Researcher: How does a minibinder grip a surface where small hydrophobic side chains lie among long, positively charged ones? That is the problem on this histone acetyltransferase Rv0428c-like SH3 domain-containing protein from Actinomycetes.

The target sequence is MDQKTYSCDSPNPPKLPWLEWKVGERVVLRYREPDGFYDALGEVLQVERDFVDIMTRKGKVRVPAQKMVTGKRVPPRRW

The 82-residue starting binder is MERLIRKVVREIKRELKKYKGKYLSYNIAWNIIFDVLFEAFPDADEIRVDMERKRGGLYIKIIIYLEGIGEIIPITFFVNFN

Predicted complex (target, then binder):
Amino acid sequence: MDQKTYSCDSPNPPKLPWLEWKVGERVVLRYREPDGFYDALGEVLQVERDFVDIMTRKGKVRVPAQKMVTGKRVPPRRW
Amino acid sequence: MERLIRKVVREIKRELKKYKGKYLSYNIAWNIIFDVLFEAFPDADEIRVDMERKRGGLYIKIIIYLEGIGEIIPITFFVNFN
């Protein structure tokens, strides 16, 4: 298993999971904005120490590291 | 679809209720919710999850977008830890 998952038994999930992500992997990334929390679901386009770009349904989303809450790899689409 | 939604809600409640009497962070709940959602809806195009702690429990509001079949699935429920 080369994908890390957050366990239901873990009280403190990893803080920087995106540093392990590769371009092309499907992920979901929770981030904060002044008006609330959002979840970016889609394909990783670029991974940097200070941001991640994800191609979502609505287009590319750049999430700066300071806004990131948590995230994980998800199963690929069947289609 | 109604049966699948009921199954999803039942499974999320079951997993979250394992934290009765224990600390349950929003991040832990988020991880549990998305694990169940991707098992049921692996082809989801977008998923929105809002959670709010209230009166001994957790209000959960989920919206799932399935563009391939033109569906938007709202799911709202409360998990009581009492």

Modeller: Every structure and binding effect here is a computational prediction, not a measurement. The binder's second helix lays Trp30, Phe34 and Phe38 against the target, while an acidic stretch entering its first strand faces the target's Arg57, Lys58 and Arg77. Each trial mutates the template, meaning the best binder so far, and is compared with it.

Researcher: What happens with Glu46Trp+Met51Tyr, both in the first strand?

Modeller: The pair is predicted to be severely damaging. In the template, Glu46 forms salt bridges with the target's Arg57 and Lys58, while Met51 only grazes target Arg30. The mutant cannot be placed reliably, so its contacts are unknown. Losing the acid is a plausible cause, but the trial does not separate the mutations.

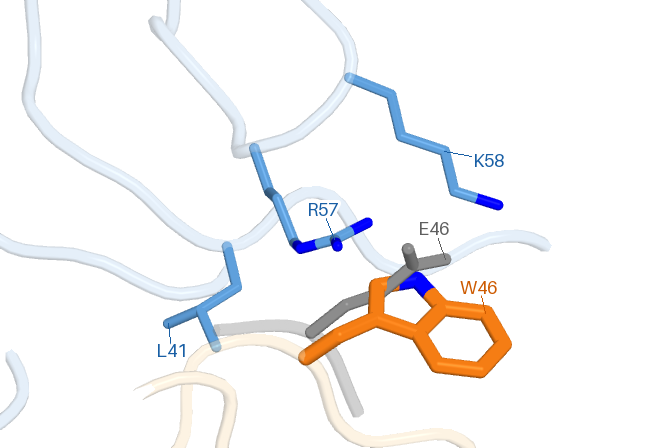
Glu46Trp is shown with the old side chain in gray, the new one in orange, and target Leu41, Arg57 and Lys58 in blue. Throughout, dashed lines are the polar contacts of just the one model drawn; the description keeps to bonds found in a majority of the models.

Researcher: And Asn31Glu+Asp43Tyr?

Modeller: That design is inferior by the score. Asn31, in the second helix, hydrogen-bonds to target Lys72, and Asp43, in the following loop, to the backbone of target Arg78. Their replacements merely brush the target. Glutamate might seem a natural partner for lysine, yet no salt bridge appears.

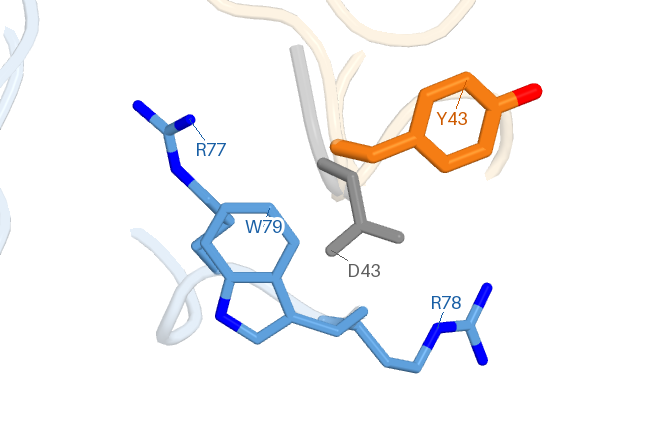
Asp43Tyr is shown with target Arg77, Arg78 and Trp79.

Researcher: How about Ile28Val+Phe38Trp, in the second helix?

Modeller: Together they are predicted to be very damaging. Ile28 has no stable contact with the target, whereas Phe38 rests on the target's Leu41, Val74 and Pro75. Tryptophan may be too bulky there, but without a dependable model of the mutant complex, that remains a guess.

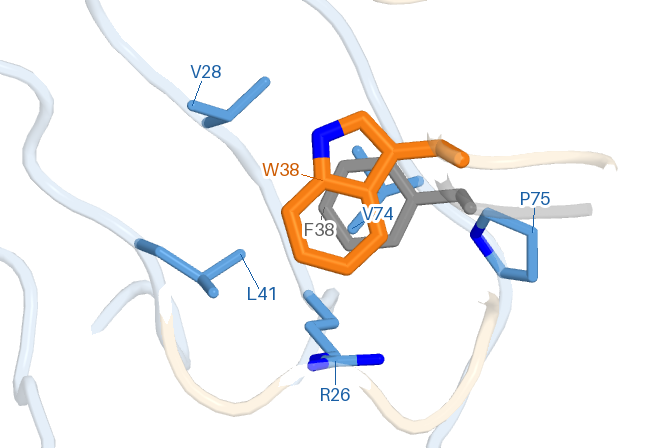
Phe38Trp appears with target Arg26, Val28, Leu41, Val74 and Pro75.

Researcher: What does Ala44Asp+Ile47Leu do?

Modeller: By the score, it is far inferior. Loop position 44 keeps its backbone hydrogen bond to target Arg26, and Leu47, in the first strand, sits more fully against target Leu41 than isoleucine does. The binder's Trp30 and Phe38 also gain packing, so the contacts do not explain the loss.

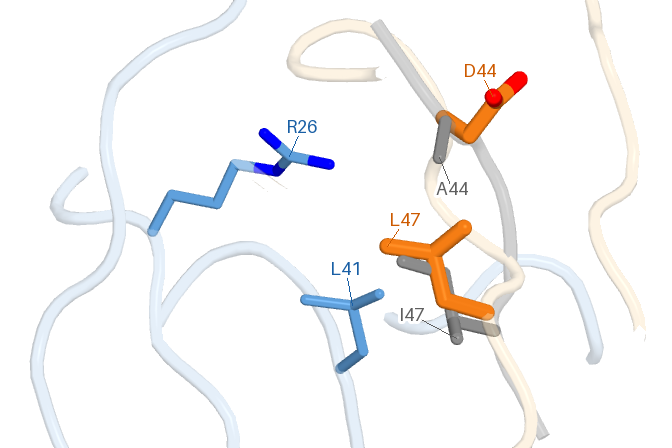
Ala44Asp+Ile47Leu is shown near target Arg26 and Leu41, with the old binder overlaid on the new pose.

Researcher: What about reversing a loop charge with Glu67Arg?

Modeller: It is predicted to be tolerated, with no real gain, so the template stays. The salt bridge to target Arg57 goes, and the new arginine lies near the like charge of target Arg77. A new backbone hydrogen bond from binder Val49 to target Asp39 may offset that cost.

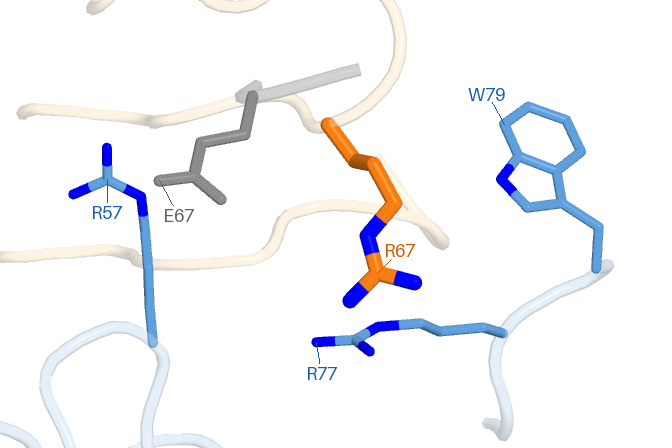
Glu67Arg is drawn with target Arg57, Arg77 and Trp79.

Researcher: How does Asp43Tyr fare alone?

Modeller: On its own it is predicted to be damaging. The aspartate's hydrogen bond to the backbone of target Arg78 gives way to one from the tyrosine's backbone to target Arg77, and the binder shifts on the target. A large ring seems a poor substitute for a short polar group here.

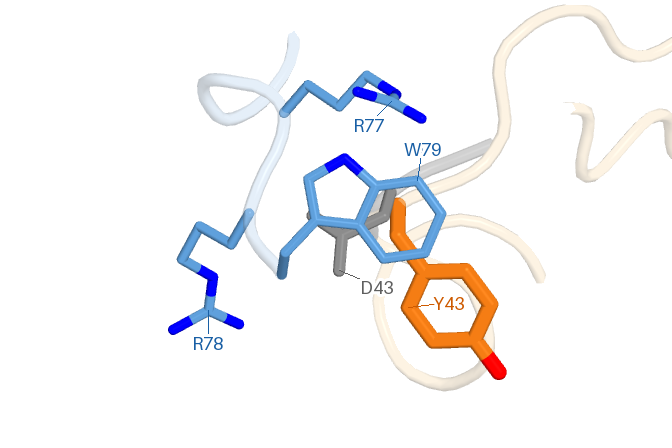
Asp43Tyr appears with target Arg77, Arg78 and Trp79, with the old binder superimposed on the new pose.

Researcher: And Arg48Gln, in the first strand?

Modeller: This mutation is predicted to be advantageous, and it enters the template. Arginine hardly reaches target Asp39. Glutamine hydrogen-bonds to that residue and to the backbone of target Phe37 and Asp39, and lies against target Tyr38 and Asp39. Beside it, binder Ile47 settles on target Leu41, and binder Val49 gains a backbone hydrogen bond to target Asp39. The shorter, neutral side chain probably lets the strand lie closer.

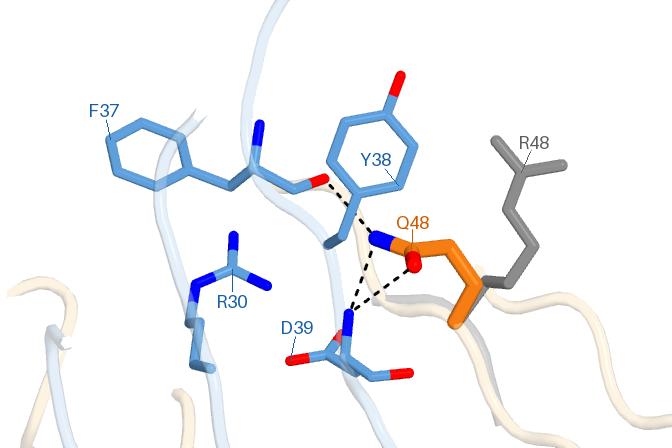
Arg48Gln is shown with target Arg30, Phe37, Tyr38 and Asp39.

Researcher: What comes of Phe38Leu?

Modeller: Leucine is superior by the score and is carried forward. Of the phenylalanine's partners, target Leu41, Val74 and Pro75, it keeps only Val74, while binder Trp30 gains packing against target Asp39. Perhaps a smaller hydrophobic residue lets the helix seat better, even though it touches less itself.

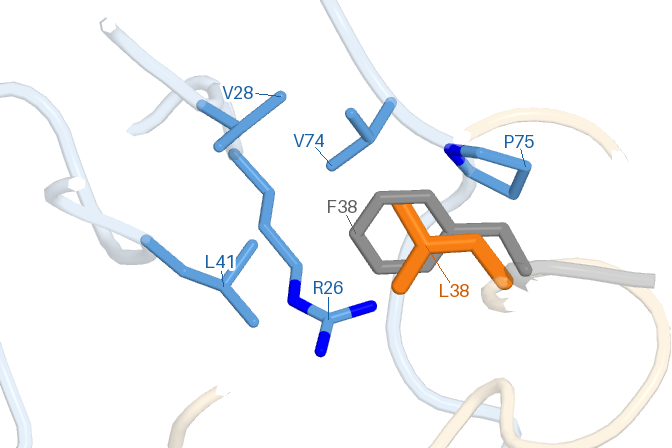
Phe38Leu is drawn with target Arg26, Val28, Leu41, Val74 and Pro75.

Researcher: What about the loop mutations Asp43Asn+Glu67Asp?

Modeller: The combination is predicted to be advantageous and becomes the template. Asn43 keeps the hydrogen bond to the backbone of target Arg78 and adds one from its own backbone to target Arg77. Glu67 has no lasting contact by this stage, and the shorter Asp67 restores the salt bridge to target Arg57. Binder Leu38 also reaches target Leu41, though Gln48 loses some contact with target Asp39. Either mutation, or both, could be responsible.

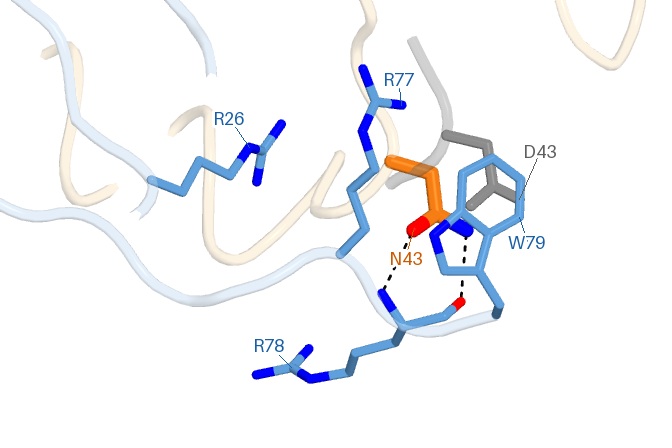
Asp43Asn appears with target Arg26, Arg77, Arg78 and Trp79.

Researcher: How does Val8Ala+Gly68Arg compare?

Modeller: It is about level by the score, so neither mutation is kept. Position 8, in the first helix, stays out of the interface. Unlike glycine, the loop's Arg68 leans on target Trp79, as binder Asn43 now does, but no net benefit follows.

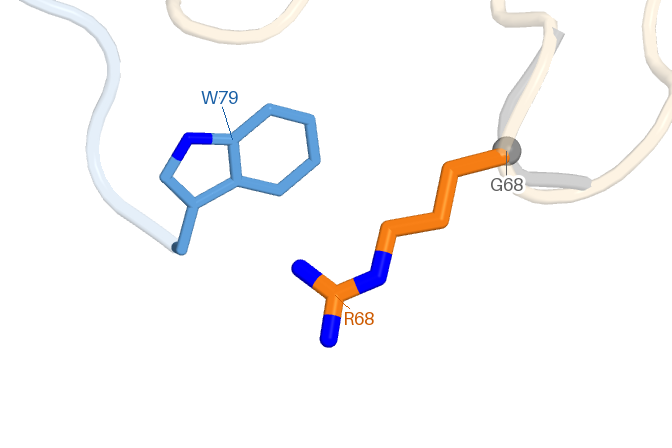
Gly68Arg is shown beside target Trp79.

Researcher: And Ile69Val, next along that loop?

Modeller: Valine is predicted to be tolerated, leaving the template unchanged. Neither side chain holds a contact with the target, which probably explains why removing a methyl group matters so little.

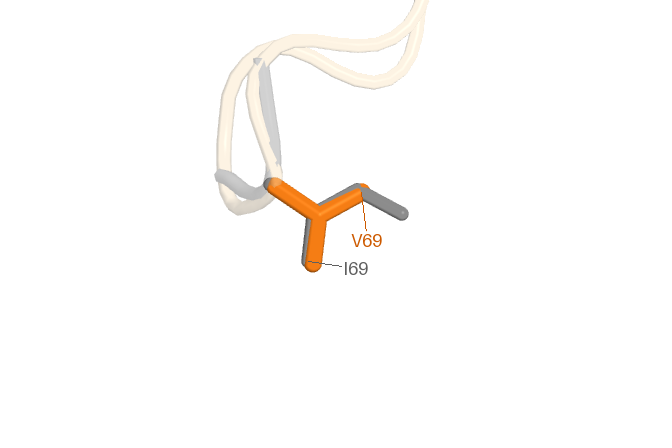
Ile69Val is shown with no target residue close enough to draw.

Researcher: What does Gly68Arg do by itself?

Modeller: The result is neither superior nor inferior by the score, and glycine stays. Arginine again adds packing against target Trp79, but it also lies near target Arg77. Charge repulsion may cancel what the packing offers.

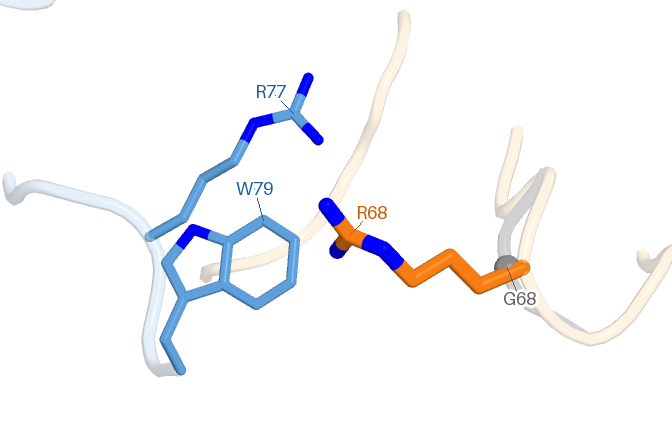
Gly68Arg is drawn with target Arg77 and Trp79.

Researcher: What about Glu11Lys, in the first helix?

Modeller: This charge reversal is predicted to be tolerated, without improving on the template. Neither residue engages the target. Binder Gln48 regains its hydrogen bond to the backbone of target Asp39, to no evident effect.

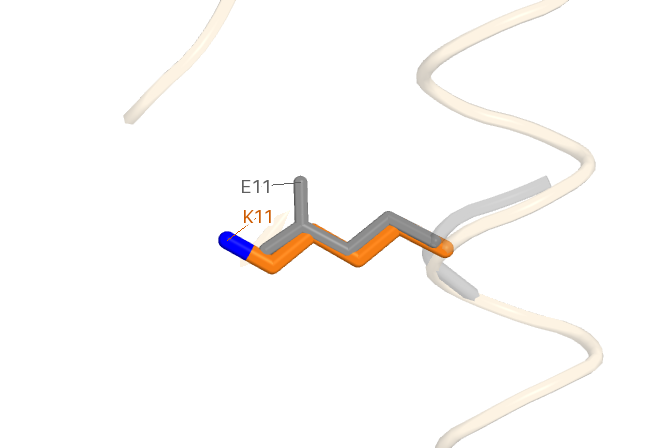
Glu11Lys appears with no target residue near enough to include.

Researcher: And Lys61Arg+Tyr65Val, in the second strand?

Modeller: By the score, little changes, and the template stands. Position 61 remains clear of the target, and valine rests against target Arg57 as tyrosine does, suggesting that the ring is dispensable. Binder Leu38 loses touch with target Leu41, while Gln48 recovers the same bond as in the previous trial.

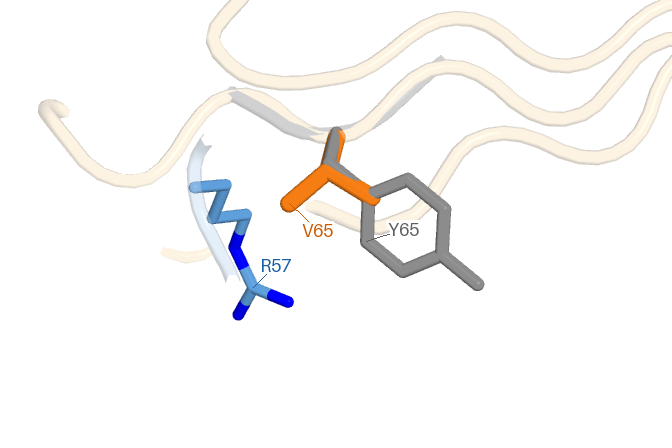
Tyr65Val is shown beside target Arg57.

Researcher: How does Glu46Asn turn out?

Modeller: It is inferior by the score. Asparagine still lies against target Arg57, but the glutamate's salt bridges to target Arg57 and Lys58 are gone. This single mutation suggests that negative charge matters here, although the shorter reach could contribute too.

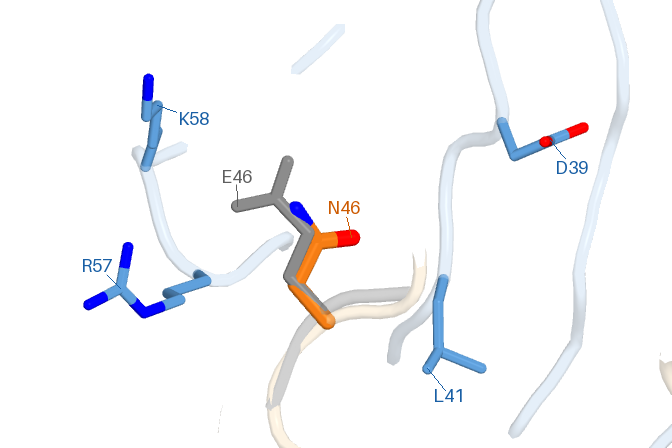
Glu46Asn is drawn with target Asp39, Leu41, Arg57 and Lys58.

Researcher: What happens with Ala44Trp?

Modeller: Tryptophan is predicted to be highly damaging. It presses against target Arg26 and Leu41, and its backbone bonds to target Arg77. However, the backbone hydrogen bonds from binder positions 42 and 44 to target Arg26 disappear, and binder Leu38 and Asp45 lose packing. The bulk probably displaces the loop. Both designs that replace Ala44 fare far worse, although the aspartate variant also carries Ile47Leu.

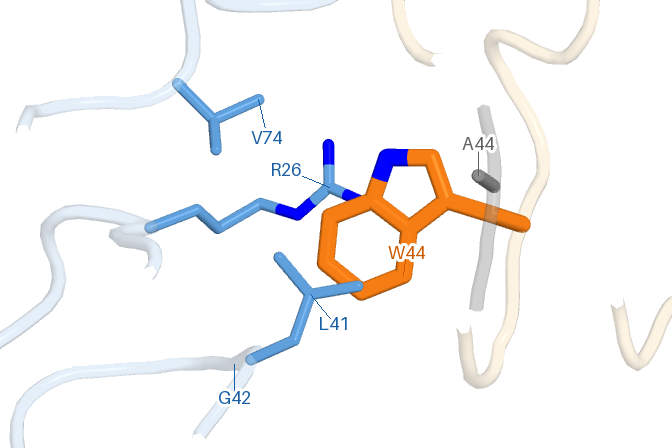
Ala44Trp appears with target Arg26, Leu41, Gly42 and Val74.

Researcher: Which design is best overall?

Modeller: The one carrying Phe38Leu+Asp43Asn+Arg48Gln+Glu67Asp. It is far superior to the start by the score, and its interface is predicted with confidence.

Its sequence is MERLIRKVVREIKRELKKYKGKYLSYNIAWNIIFDVLLEAFPNADEIQVDMERKRGGLYIKIIIYLDGIGEIIPITFFVNFN

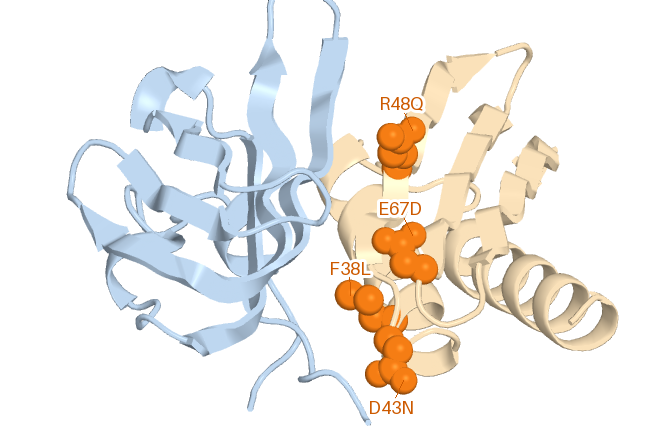
The whole final complex is shown with the target in pale blue, the binder in pale orange, and side chains that differ from the start as orange spheres.

Researcher: So what does this target want from a binder?

Modeller: The predictions favor a hydrophobic helix face bordered by compact polar groups and acids. Binder Trp30 and Phe34 cover target Val28, and binder Asn31 and Asp35 engage target Lys72, though no trial tests these individually. At binder position 38, leucine is preferred to phenylalanine.

Along the first strand, the models put Ile47 against target Leu41 and bond Val49's backbone to target Arg30 and Asp39. Between them, glutamine is favored over arginine at 48, although its own contacts do not persist in the final model. The preceding loop does best with a short polar residue at 43 and alanine at 44, preserving hydrogen bonds to target Arg78 and Arg26. Binder acids at 45, 46 and 67 meet the target's Arg57, Lys58 and Arg77, with the clearest evidence for Glu46.

The predictions argue against removing that acid, against large aromatics at 43 and 44, and less certainly against tryptophan at 38. On this surface, added packing appears to be worth little if it disturbs the hydrogen bonds already in place.